Side-chain changes in a minibinder against an Hsp90 ATPase activator homologue

The target was the Activator of Hsp90 ATPase homologue 1/2-like C-terminal domain-containing protein from Alphaproteobacteria.

Target sequence: MMADRTMIMERVIKAPRAVVWGAWVNPVSLPQWWGPDGFSCRTSRIDLRTGGEWLFDMIGPDGKVYPNHHLYVLIQPQSRIEYTLLWGENGPKHADAAVDLTEEGGHTKVTMRMVFITPEECAQAKGFGAEALGVQTLGKLAKAIGAD

Starting minibinder sequence: MNFMELMMDKQAVKSGSPEEAQAAVDRIIAAIDTLEKENEPKNRYEAVRSVLKELLKVRPEIPQVKAALERVDKKLEAMMN

Co-folded model of the target and the binder:
């Protein structure tokens, strides 16, 4: 079932949708807030449009480097981003992701959804705390725009 | 060990050179040592078991994978009441 392959993280951010969107589709700001607490991003290539990409390393608090590659399938202004996640350039596929922004009374509900290749991989990610890391990432977004 | 580390090691066992695969298996085993030392919860062991089961299917010729899976199964059995 699709549900067995899906991991969902949500947060209501106290900011208008345009502000949240602007922080997301900005090649300067996105690498500054993306990632769990203690992680940073080092960008090689970034082109935030449909058919574009973000090739980067995530660097953990211990300095360990995790290659990442986002391939943008759809960037629908102010409402939705769809991308494929790879384990680095030419790396194997990790998951498909979608981000939805919906208005809630002057605030923005951000829903991040990851669909893993198999139910087993989804359970592996959840068992190792990937949901909590996604929630931390949304917290960093809120802080970056002053909406925490 | 974090989620990204576990997934990268899994991929190295599946598709790396024999040397890369062996090093990755060693790192997964070291992660099991860490889980035990730190009294990590059952779901962490269940996730590692899931990875090891996947690896046993793909690389059955690496004997340490089977041994690690047996070790994790015994630990999980010991955690049941």
């Amino acid at each position: 079932m699709m549900a067995d392959r899906t991991m969902i993280m949500e947060r209501v951010i106290k900011a208008p949708r345009a502000v949240v969107w602007g922080a997301w589709v900005n090649p300067v700001s996105l690498p500054q807030w993306w990632g769990p607490d203690g992680f940073s991003c080092r960008t090689s290539r970034i082109d935030l449009r449909t058919g574009g990409e973000w090739l980067f390393d995530m660097i953990g608090p211990d300095g360990k480097v995790y290659p990442n590659h986002h391939l943008y399938v759809l960037i629908q202004p102010q409402s939705r981003i769809e991308y494929t996640l790879l384990w680095g350039e030419n790396g194997p596929k990790h998951a498909d992701a979608a981000v939805d922004l919906t208005e809630e009374g002057g605030h923005t509900k951000v829903t991040m959804r990851m669909v893993f290749i198999t139910p087993e991989e989804c359970a592996q990610a959840k068992g190792f705390g990937a949901e909590a890391l996604g929630v931390q990432t949304l917290g960093k977004l809120a802080k970056a725009i002053g909406a925490d | 060990m974090n989620f990204m580390e576990l997934m990268m090691d899994k991929q190295a066992v599946k598709s790396g050179s024999p040397e890369e695969a062996q090093a990755a298996v060693d790192r997964i085993i070291a992660a099991i040592d860490t889980l035990e030392k730190e009294n990590e919860p059952k779901n962490r062991y269940e996730a590692v078991r899931s990875v090891l089961k996947e690896l046993l299917k793909v690389r059955p010729e690496i004997p340490q994978v089977k041994a690690a899976l047996e070790r994790v199964d015994k630990k999980l059995e010991a955690m049941m009441n």

All structures and all effects of sequence changes described here came from computational prediction, not from measurement.

The first variant made two changes in the binder's first helix, Glu5Asp and Lys10Gln. Glu5 had formed a salt bridge with target Lys64, and Lys10 with target Glu121. The pair was predicted to impair binding, so the starting design remained the current lead. Asp5 kept its bridge, but Gln10 retained only a hydrogen bond to target Gln124, making the lost charge pair a likely cost.

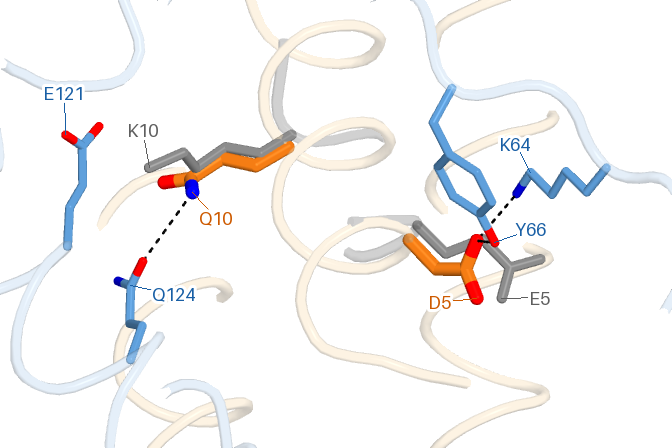
Glu5Asp and Lys10Gln near target Lys64, Tyr66, Glu121 and Gln124, with old side chains gray, new ones orange and target residues blue. Each close-up shows one of several predicted models, with close polar atoms joined by dashes; a bond that most other predictions lack is treated as absent in the text.

Next came Lys10Ala, again at the partner of target Glu121, and Arg44Lys, where the binder's third helix rested against target Phe128. Predicted binding was impaired. Lys44 still met Phe128, while Ala10 had no lasting contact. Binder Lys14 took over the bridge to Glu121, apparently without making up the loss, and binder Glu5 lost its own bridge.

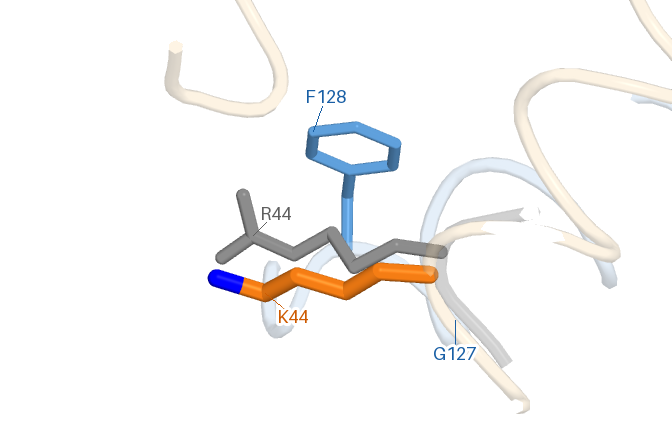
Arg44Lys beside target Gly127 and Phe128.

Phe3Tyr and Met8Gln both lay in the first helix. Phe3 had sat among target His94, Ala125 and Ala130, and Met8 against target Trp87. This variant was predicted to improve binding greatly and became the current lead. Tyr3 kept those neighbours, reached target Phe128 and hydrogen-bonded to His94. Gln8 lay against target Tyr66 and hydrogen-bonded to the backbone of target Val65. Either new bond could have helped, since both added polar pairing alongside packing.

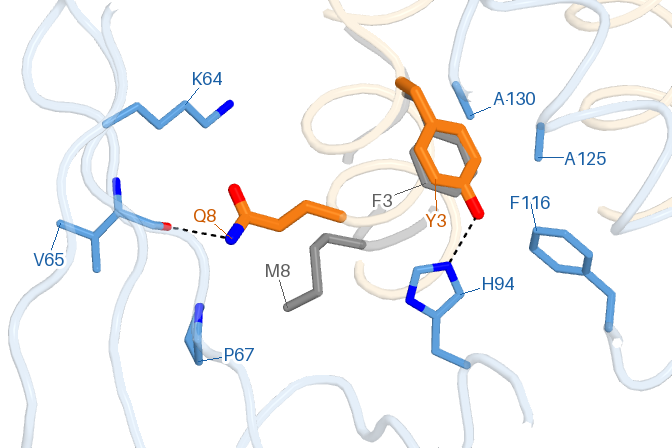
Phe3Tyr and Met8Gln among target residues including Val65, His94, Ala125 and Ala130.

The following variant combined Glu5Met, Gln11Met, Arg44His and Ala47Thr. On the target, Glu5 had touched Lys64 and Tyr66, Gln11 had met Pro92, and Arg44 and Ala47 had both leaned on Phe128. The prediction was a large impairment of binding. Met5 gave up the salt bridge, and although Thr47 bonded to the backbone of target Gly127, binder Gln8 lost its backbone hydrogen bond and binder Tyr3 left Phe128. Those losses may have outweighed the gain.

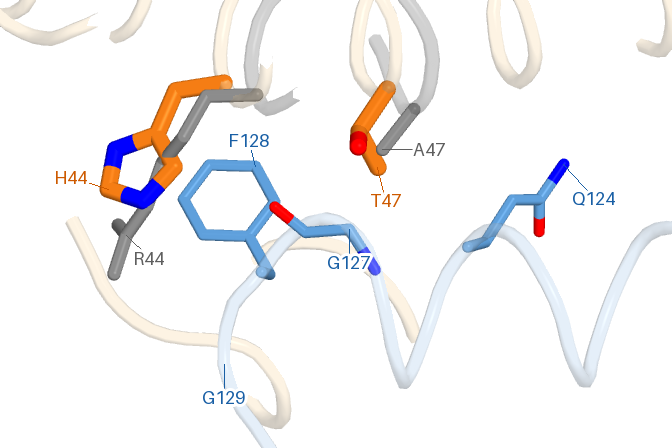
Ala47Thr and Arg44His near target Gln124, Gly127 and Phe128.

Met4Phe came with Asn43Ala and Arg44Met. Met4 had occupied a hydrophobic patch formed by target Phe39, Met58, Tyr66 and Trp87. Asn43 had hydrogen-bonded to the backbone of target Gly127, and Arg44 had touched target Phe128. Together the changes were predicted to improve binding, and all were carried forward. Phe4 covered the same patch and extended to target Pro36 and Leu133, while Ala43 only grazed Gly127 and Met44 stayed on Phe128. A broad ring plausibly filled the patch better, though it was not tested alone.

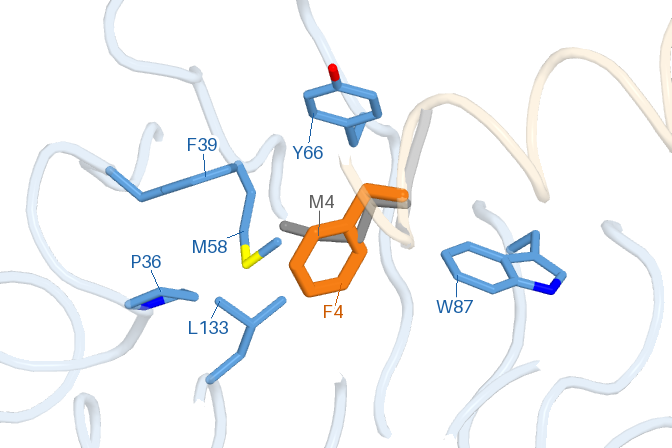
Met4Phe with target Pro36, Phe39, Met58, Tyr66, Trp87 and Leu133.

On this lead came Phe4Leu, Met7Leu and Gln8Arg, replacing that ring, a methionine against target Trp87, and the glutamine bonded to target Val65. Modelled binding was greatly impaired. Leu7 still reached Trp87, but Leu4 did not. Arg8 lost the backbone bond and brought a positive charge close to target Lys64, and binder Lys10 lost its salt bridge. Poorer filling and charge repulsion were both plausible causes.

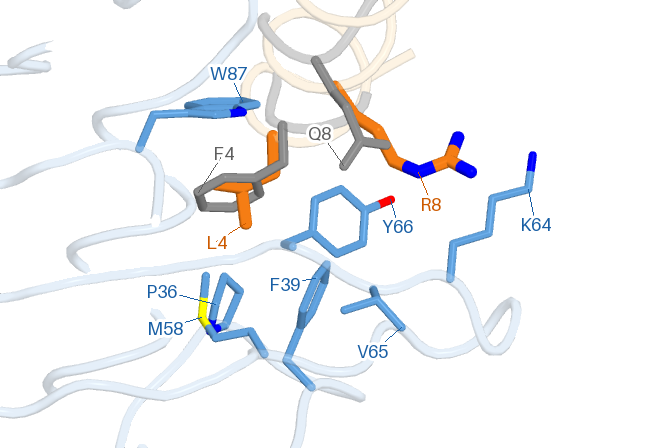
Phe4Leu and Gln8Arg near target Phe39, Met58, Lys64, Val65, Tyr66 and Trp87.

Another variant carried Tyr3Phe, Lys10Arg, Ala47Leu and Val51Ala. Tyr3 had bonded to target His94 and Lys10 to target Glu121, while Ala47 and Val51 had held the third helix against target Gln124. These changes were predicted to impair binding severely. The binder could not be placed reliably, so no new contacts could be read. Crowding by Leu47 and the missing hydroxyl at position 3 remained only guesses.

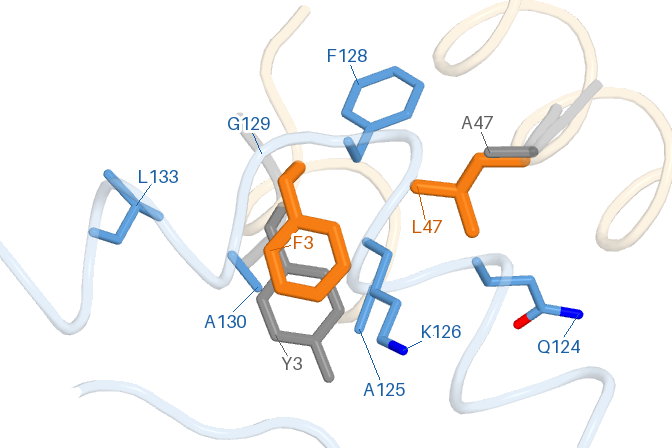
Tyr3Phe and Ala47Leu, overlaid on the earlier design's pose, near target Gln124, Ala125, Phe128 and Ala130.

Tyr3His, Glu5Met and Ser50Asp altered the binder's polar links to target His94, Lys64 and Gln124, respectively. A large impairment of binding was predicted, and the arrangement of the complex was uncertain. Histidine may have been too small and polar for the tyrosine's site, and methionine could not form a salt bridge.

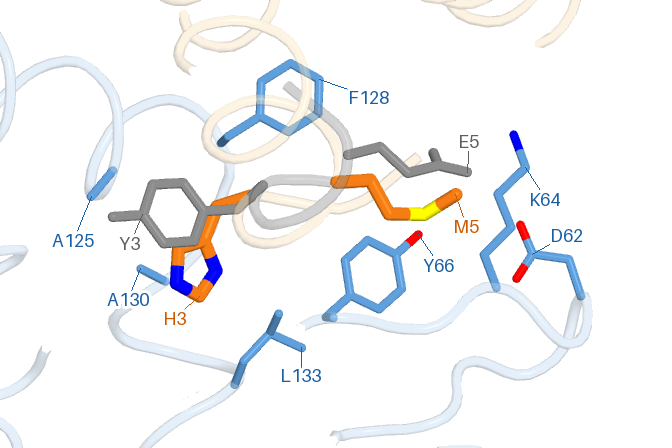
Tyr3His and Glu5Met with target Lys64, Tyr66, Ala125 and Phe128.

Phe4Ser, Leu6Tyr and Gln11Pro all fell in the first helix, where the old residues had touched the target's hydrophobic patch, Phe128 and Pro92, in that order. They were expected to impair binding greatly, and no dependable placement emerged. On general grounds, serine would leave the patch largely uncovered, and proline could distort the helix.

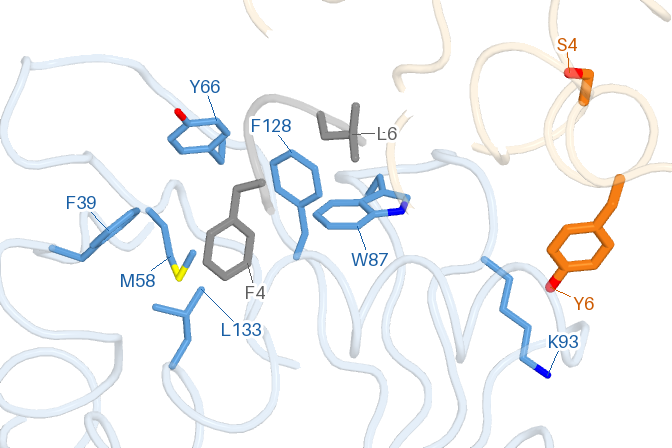
Phe4Ser and Leu6Tyr, superimposed on the earlier design's pose, near target Phe39, Tyr66, Trp87 and Phe128.

Then came Phe4Tyr, Arg27Lys and Ser50Thr. Phe4 had filled the patch, Arg27 in the second helix had sat near the like-charged target Lys64, and Ser50 had bonded to target Gln124. Predicted binding was greatly impaired. Thr50 kept its bond, Lys27 made no lasting contact, Tyr4 lost target Pro36, and binder Gln11 left target Pro92. These small shifts hardly explained so large an effect, although burying a hydroxyl among hydrophobic groups may have been costly.

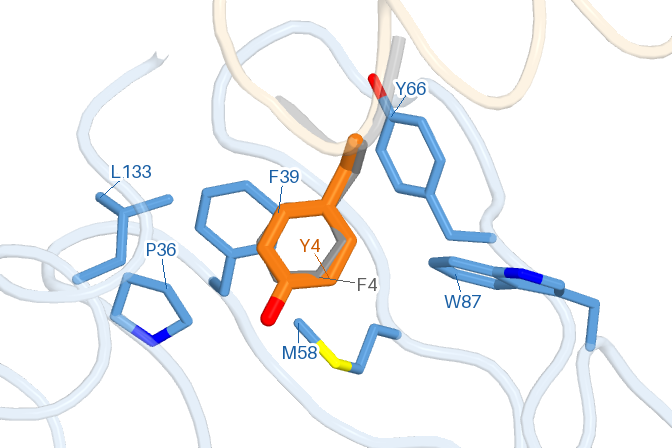
Phe4Tyr among target Pro36, Phe39, Met58, Tyr66, Trp87 and Leu133.

The next variant joined Met7Phe, Arg27Phe, Met44Phe and Glu54Leu. Met7 had touched target Trp87 and Met44 target Phe128. Arg27 and Glu54 had each sat near a like charge, with Glu54 also bonding to target Gln124. The set was predicted to impair binding heavily. With no trustworthy model of the complex, the cause stayed open, but rigid rings may not have fitted where flexible methionines had.

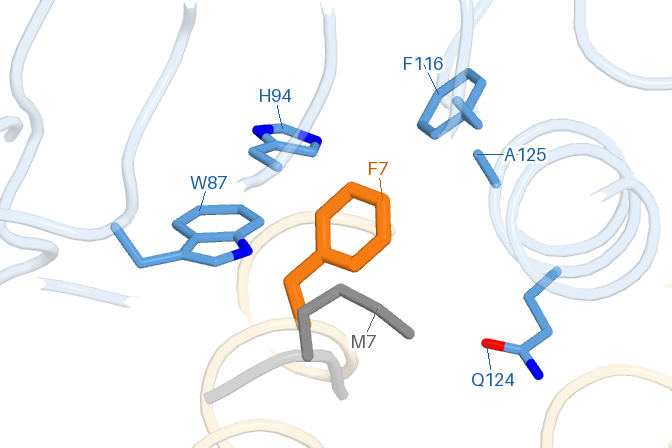
Met7Phe, laid over the earlier design's pose, near target Trp87, His94 and Phe116.

Tyr3Phe, Phe4Met and Met44Arg restored starting residues, and came with Leu35Ile. The first three positions had engaged target His94, the hydrophobic patch and Phe128, while Leu35 had no regular partner on the target. The prediction was impaired binding. Phe3 lacked the bond to His94, and Met4 missed target Trp87 and Leu133. Arg44 gained a bond to the backbone of target Gly127, which apparently did not compensate.

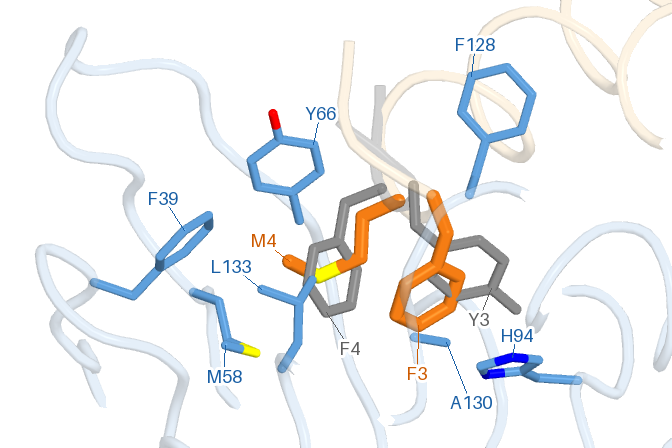
Tyr3Phe and Phe4Met with target Phe39, Met58, Tyr66, His94 and Phe128.

Leu6Phe and Ala43Asn changed a leucine lying against target Phe128 and an alanine just brushing target Gly127. Predicted binding was essentially unchanged, and the current lead stayed. Phe6 met Phe128 and Asn43 regained its backbone bond. Binder Met7 and Val51 also reached Phe128, but binder Met1 left it and binder Ala47 left target Gln124, so gains and losses may have cancelled.

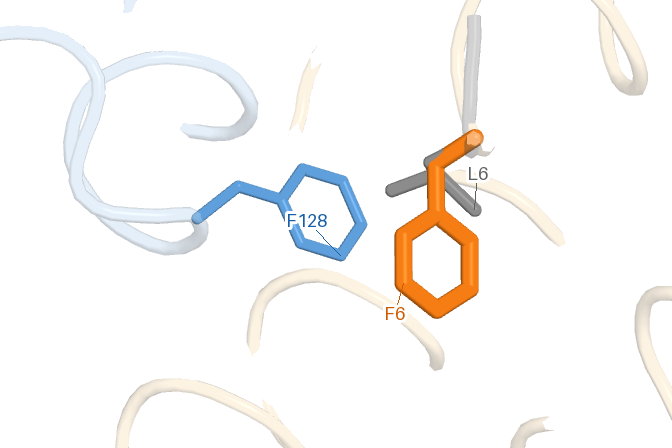
Leu6Phe beside target Phe128.

Glu5Val and Gln8Phe replaced the residues that had bridged to target Lys64 and bonded to the backbone of target Val65. This variant was predicted to impair binding. Phe8 lay against target Tyr66, Pro67 and Trp87, while Val5 scarcely reached Tyr66. Binder Phe4 lost Trp87, and binder Tyr3 no longer rested against target His94. The new ring perhaps disturbed these anchors, on top of the lost polar links.

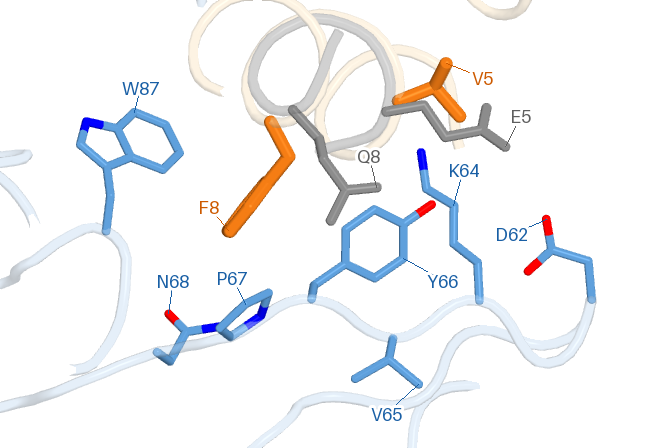
Gln8Phe and Glu5Val near target Lys64, Val65, Tyr66, Pro67 and Trp87.

Another combination was Asn2His, Leu6Phe, Gln11Leu and Glu40Ala. Asn2 had only skimmed the target, Leu6 had touched its Phe128 and Gln11 its Pro92, and Glu40 sat in a loop without lasting contact. Binding was predicted to improve, and this became the current lead. Leu11 spanned target Trp87 and Pro92, and binder Met7 and Val51 again joined Phe6 around Phe128, while His2 and Ala40 offered little or no contact. Since Leu6Phe had earlier appeared in a neutral pair, the added hydrophobic contact of Leu11 was an attractive but unproven explanation.

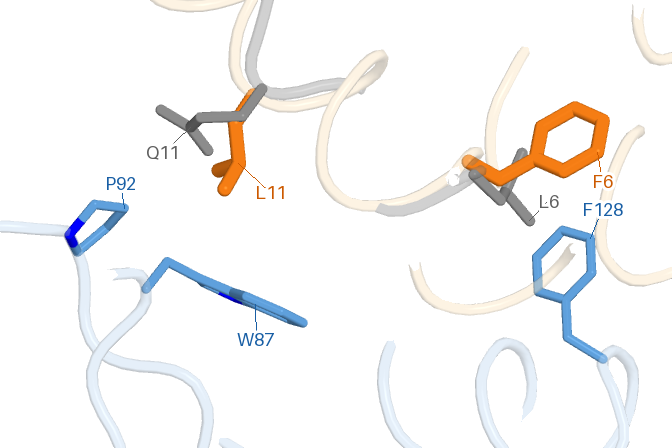
Gln11Leu and Leu6Phe with target Trp87, Pro92 and Phe128.

Tyr3Phe, Phe4Pro, Phe6Leu and Gln8Tyr were made on that lead, at residues that had engaged target His94, the hydrophobic patch, Phe128 and Tyr66, respectively. Computed binding was greatly impaired. The binder shifted on the target, Phe3 lost His94, and Pro4 retained only Tyr66. Tyr8 bonded to the backbone of target Pro67, probably too little to offset the largely vacated patch.

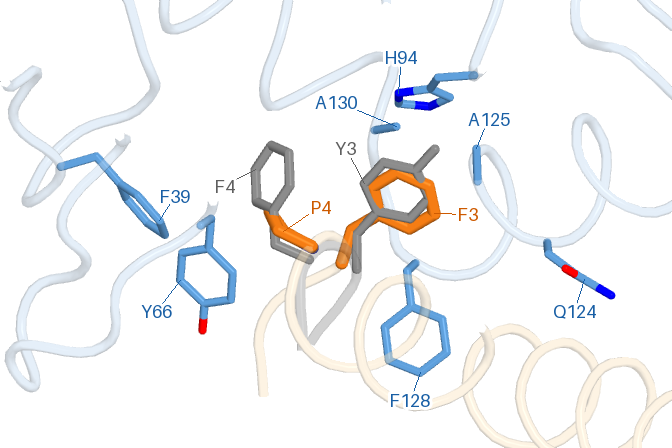
Tyr3Phe and Phe4Pro near target Phe39, Tyr66, His94, Ala125 and Phe128.

Phe4Val, Val48Asp and Val51Tyr changed the ring in the patch and the third-helix valines that had flanked target Phe128. They were predicted to impair binding sharply, leaving the binder's position unresolved. Val4 was probably too short for the patch, and Asp48 would have pressed a charge against an aromatic ring.

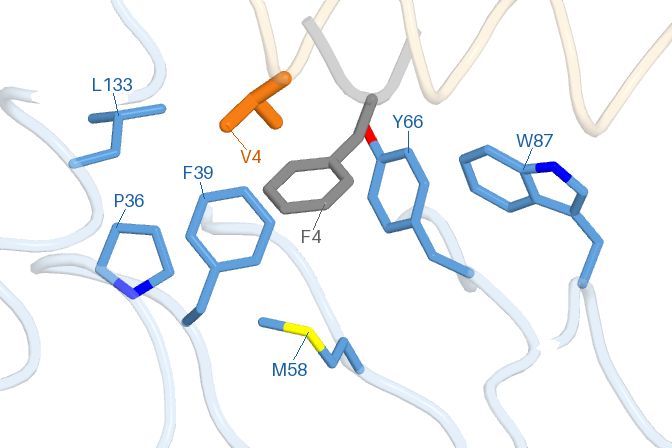
Phe4Val with target Pro36, Phe39, Met58, Tyr66, Trp87 and Leu133.

Leu11Met and Ala43Val altered the leucine against target Trp87 and Pro92 and the alanine at the edge of target Gly127. Predicted binding stayed about level, and neither change was kept. Both new residues made the same contacts as the old, suggesting some tolerance for similar hydrophobic side chains.

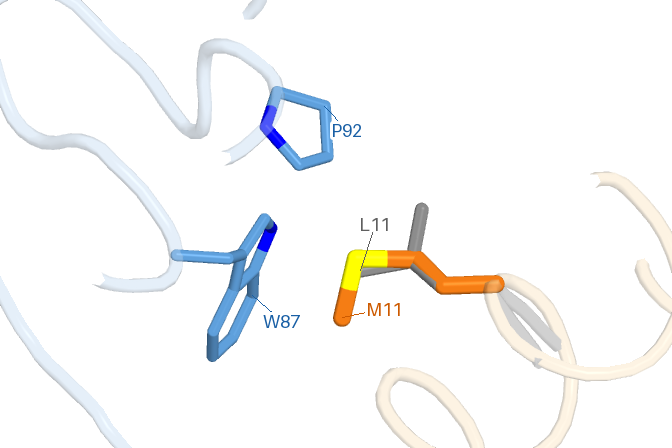
Leu11Met beside target Trp87 and Pro92.

The best design overall thus carried Asn2His, Phe3Tyr, Met4Phe, Leu6Phe, Met8Gln, Gln11Leu, Glu40Ala, Asn43Ala and Arg44Met. Together these were predicted to improve binding greatly over the start, with a confidently modelled interface.

Final sequence: MHYFEFMQDKLAVKSGSPEEAQAAVDRIIAAIDTLEKENAPKAMYEAVRSVLKELLKVRPEIPQVKAALERVDKKLEAMMN

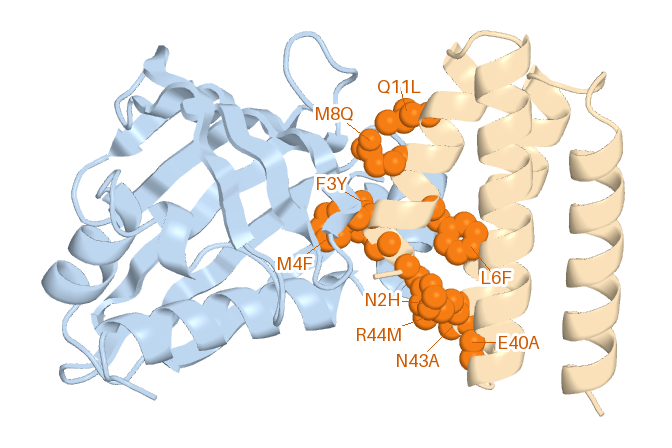
The whole final complex, with the target pale blue, the binder pale orange and side chains that differ from the start as orange spheres.

The predictions favored a binder anchored by aromatic residues in its first helix: tyrosine at position 3, hydrogen-bonded to target His94, and phenylalanine at position 4, spread across the target's hydrophobic patch. Around these they favored glutamine at 8 beside target Tyr66, lysine at 10 paired with target Glu121, and leucine or methionine at 11 against target Trp87 and Pro92. Every lead also kept glutamate at 5. Nonpolar side chains at binder positions 6, 7, 44, 47 and 48 surrounded target Phe128, while binder Ser50 and Val51 met target Gln124.

The predictions disfavored variants that replaced Tyr3, put a smaller or more polar residue in place of Phe4, removed the charge at 10, placed arginine or a ring at 8, or introduced proline into the first helix. Variants with extra bulk at 47 or a charge at 48 also fared poorly. Because changes always came in groups, each of these preferences was an inference, best supported at positions 3 and 4.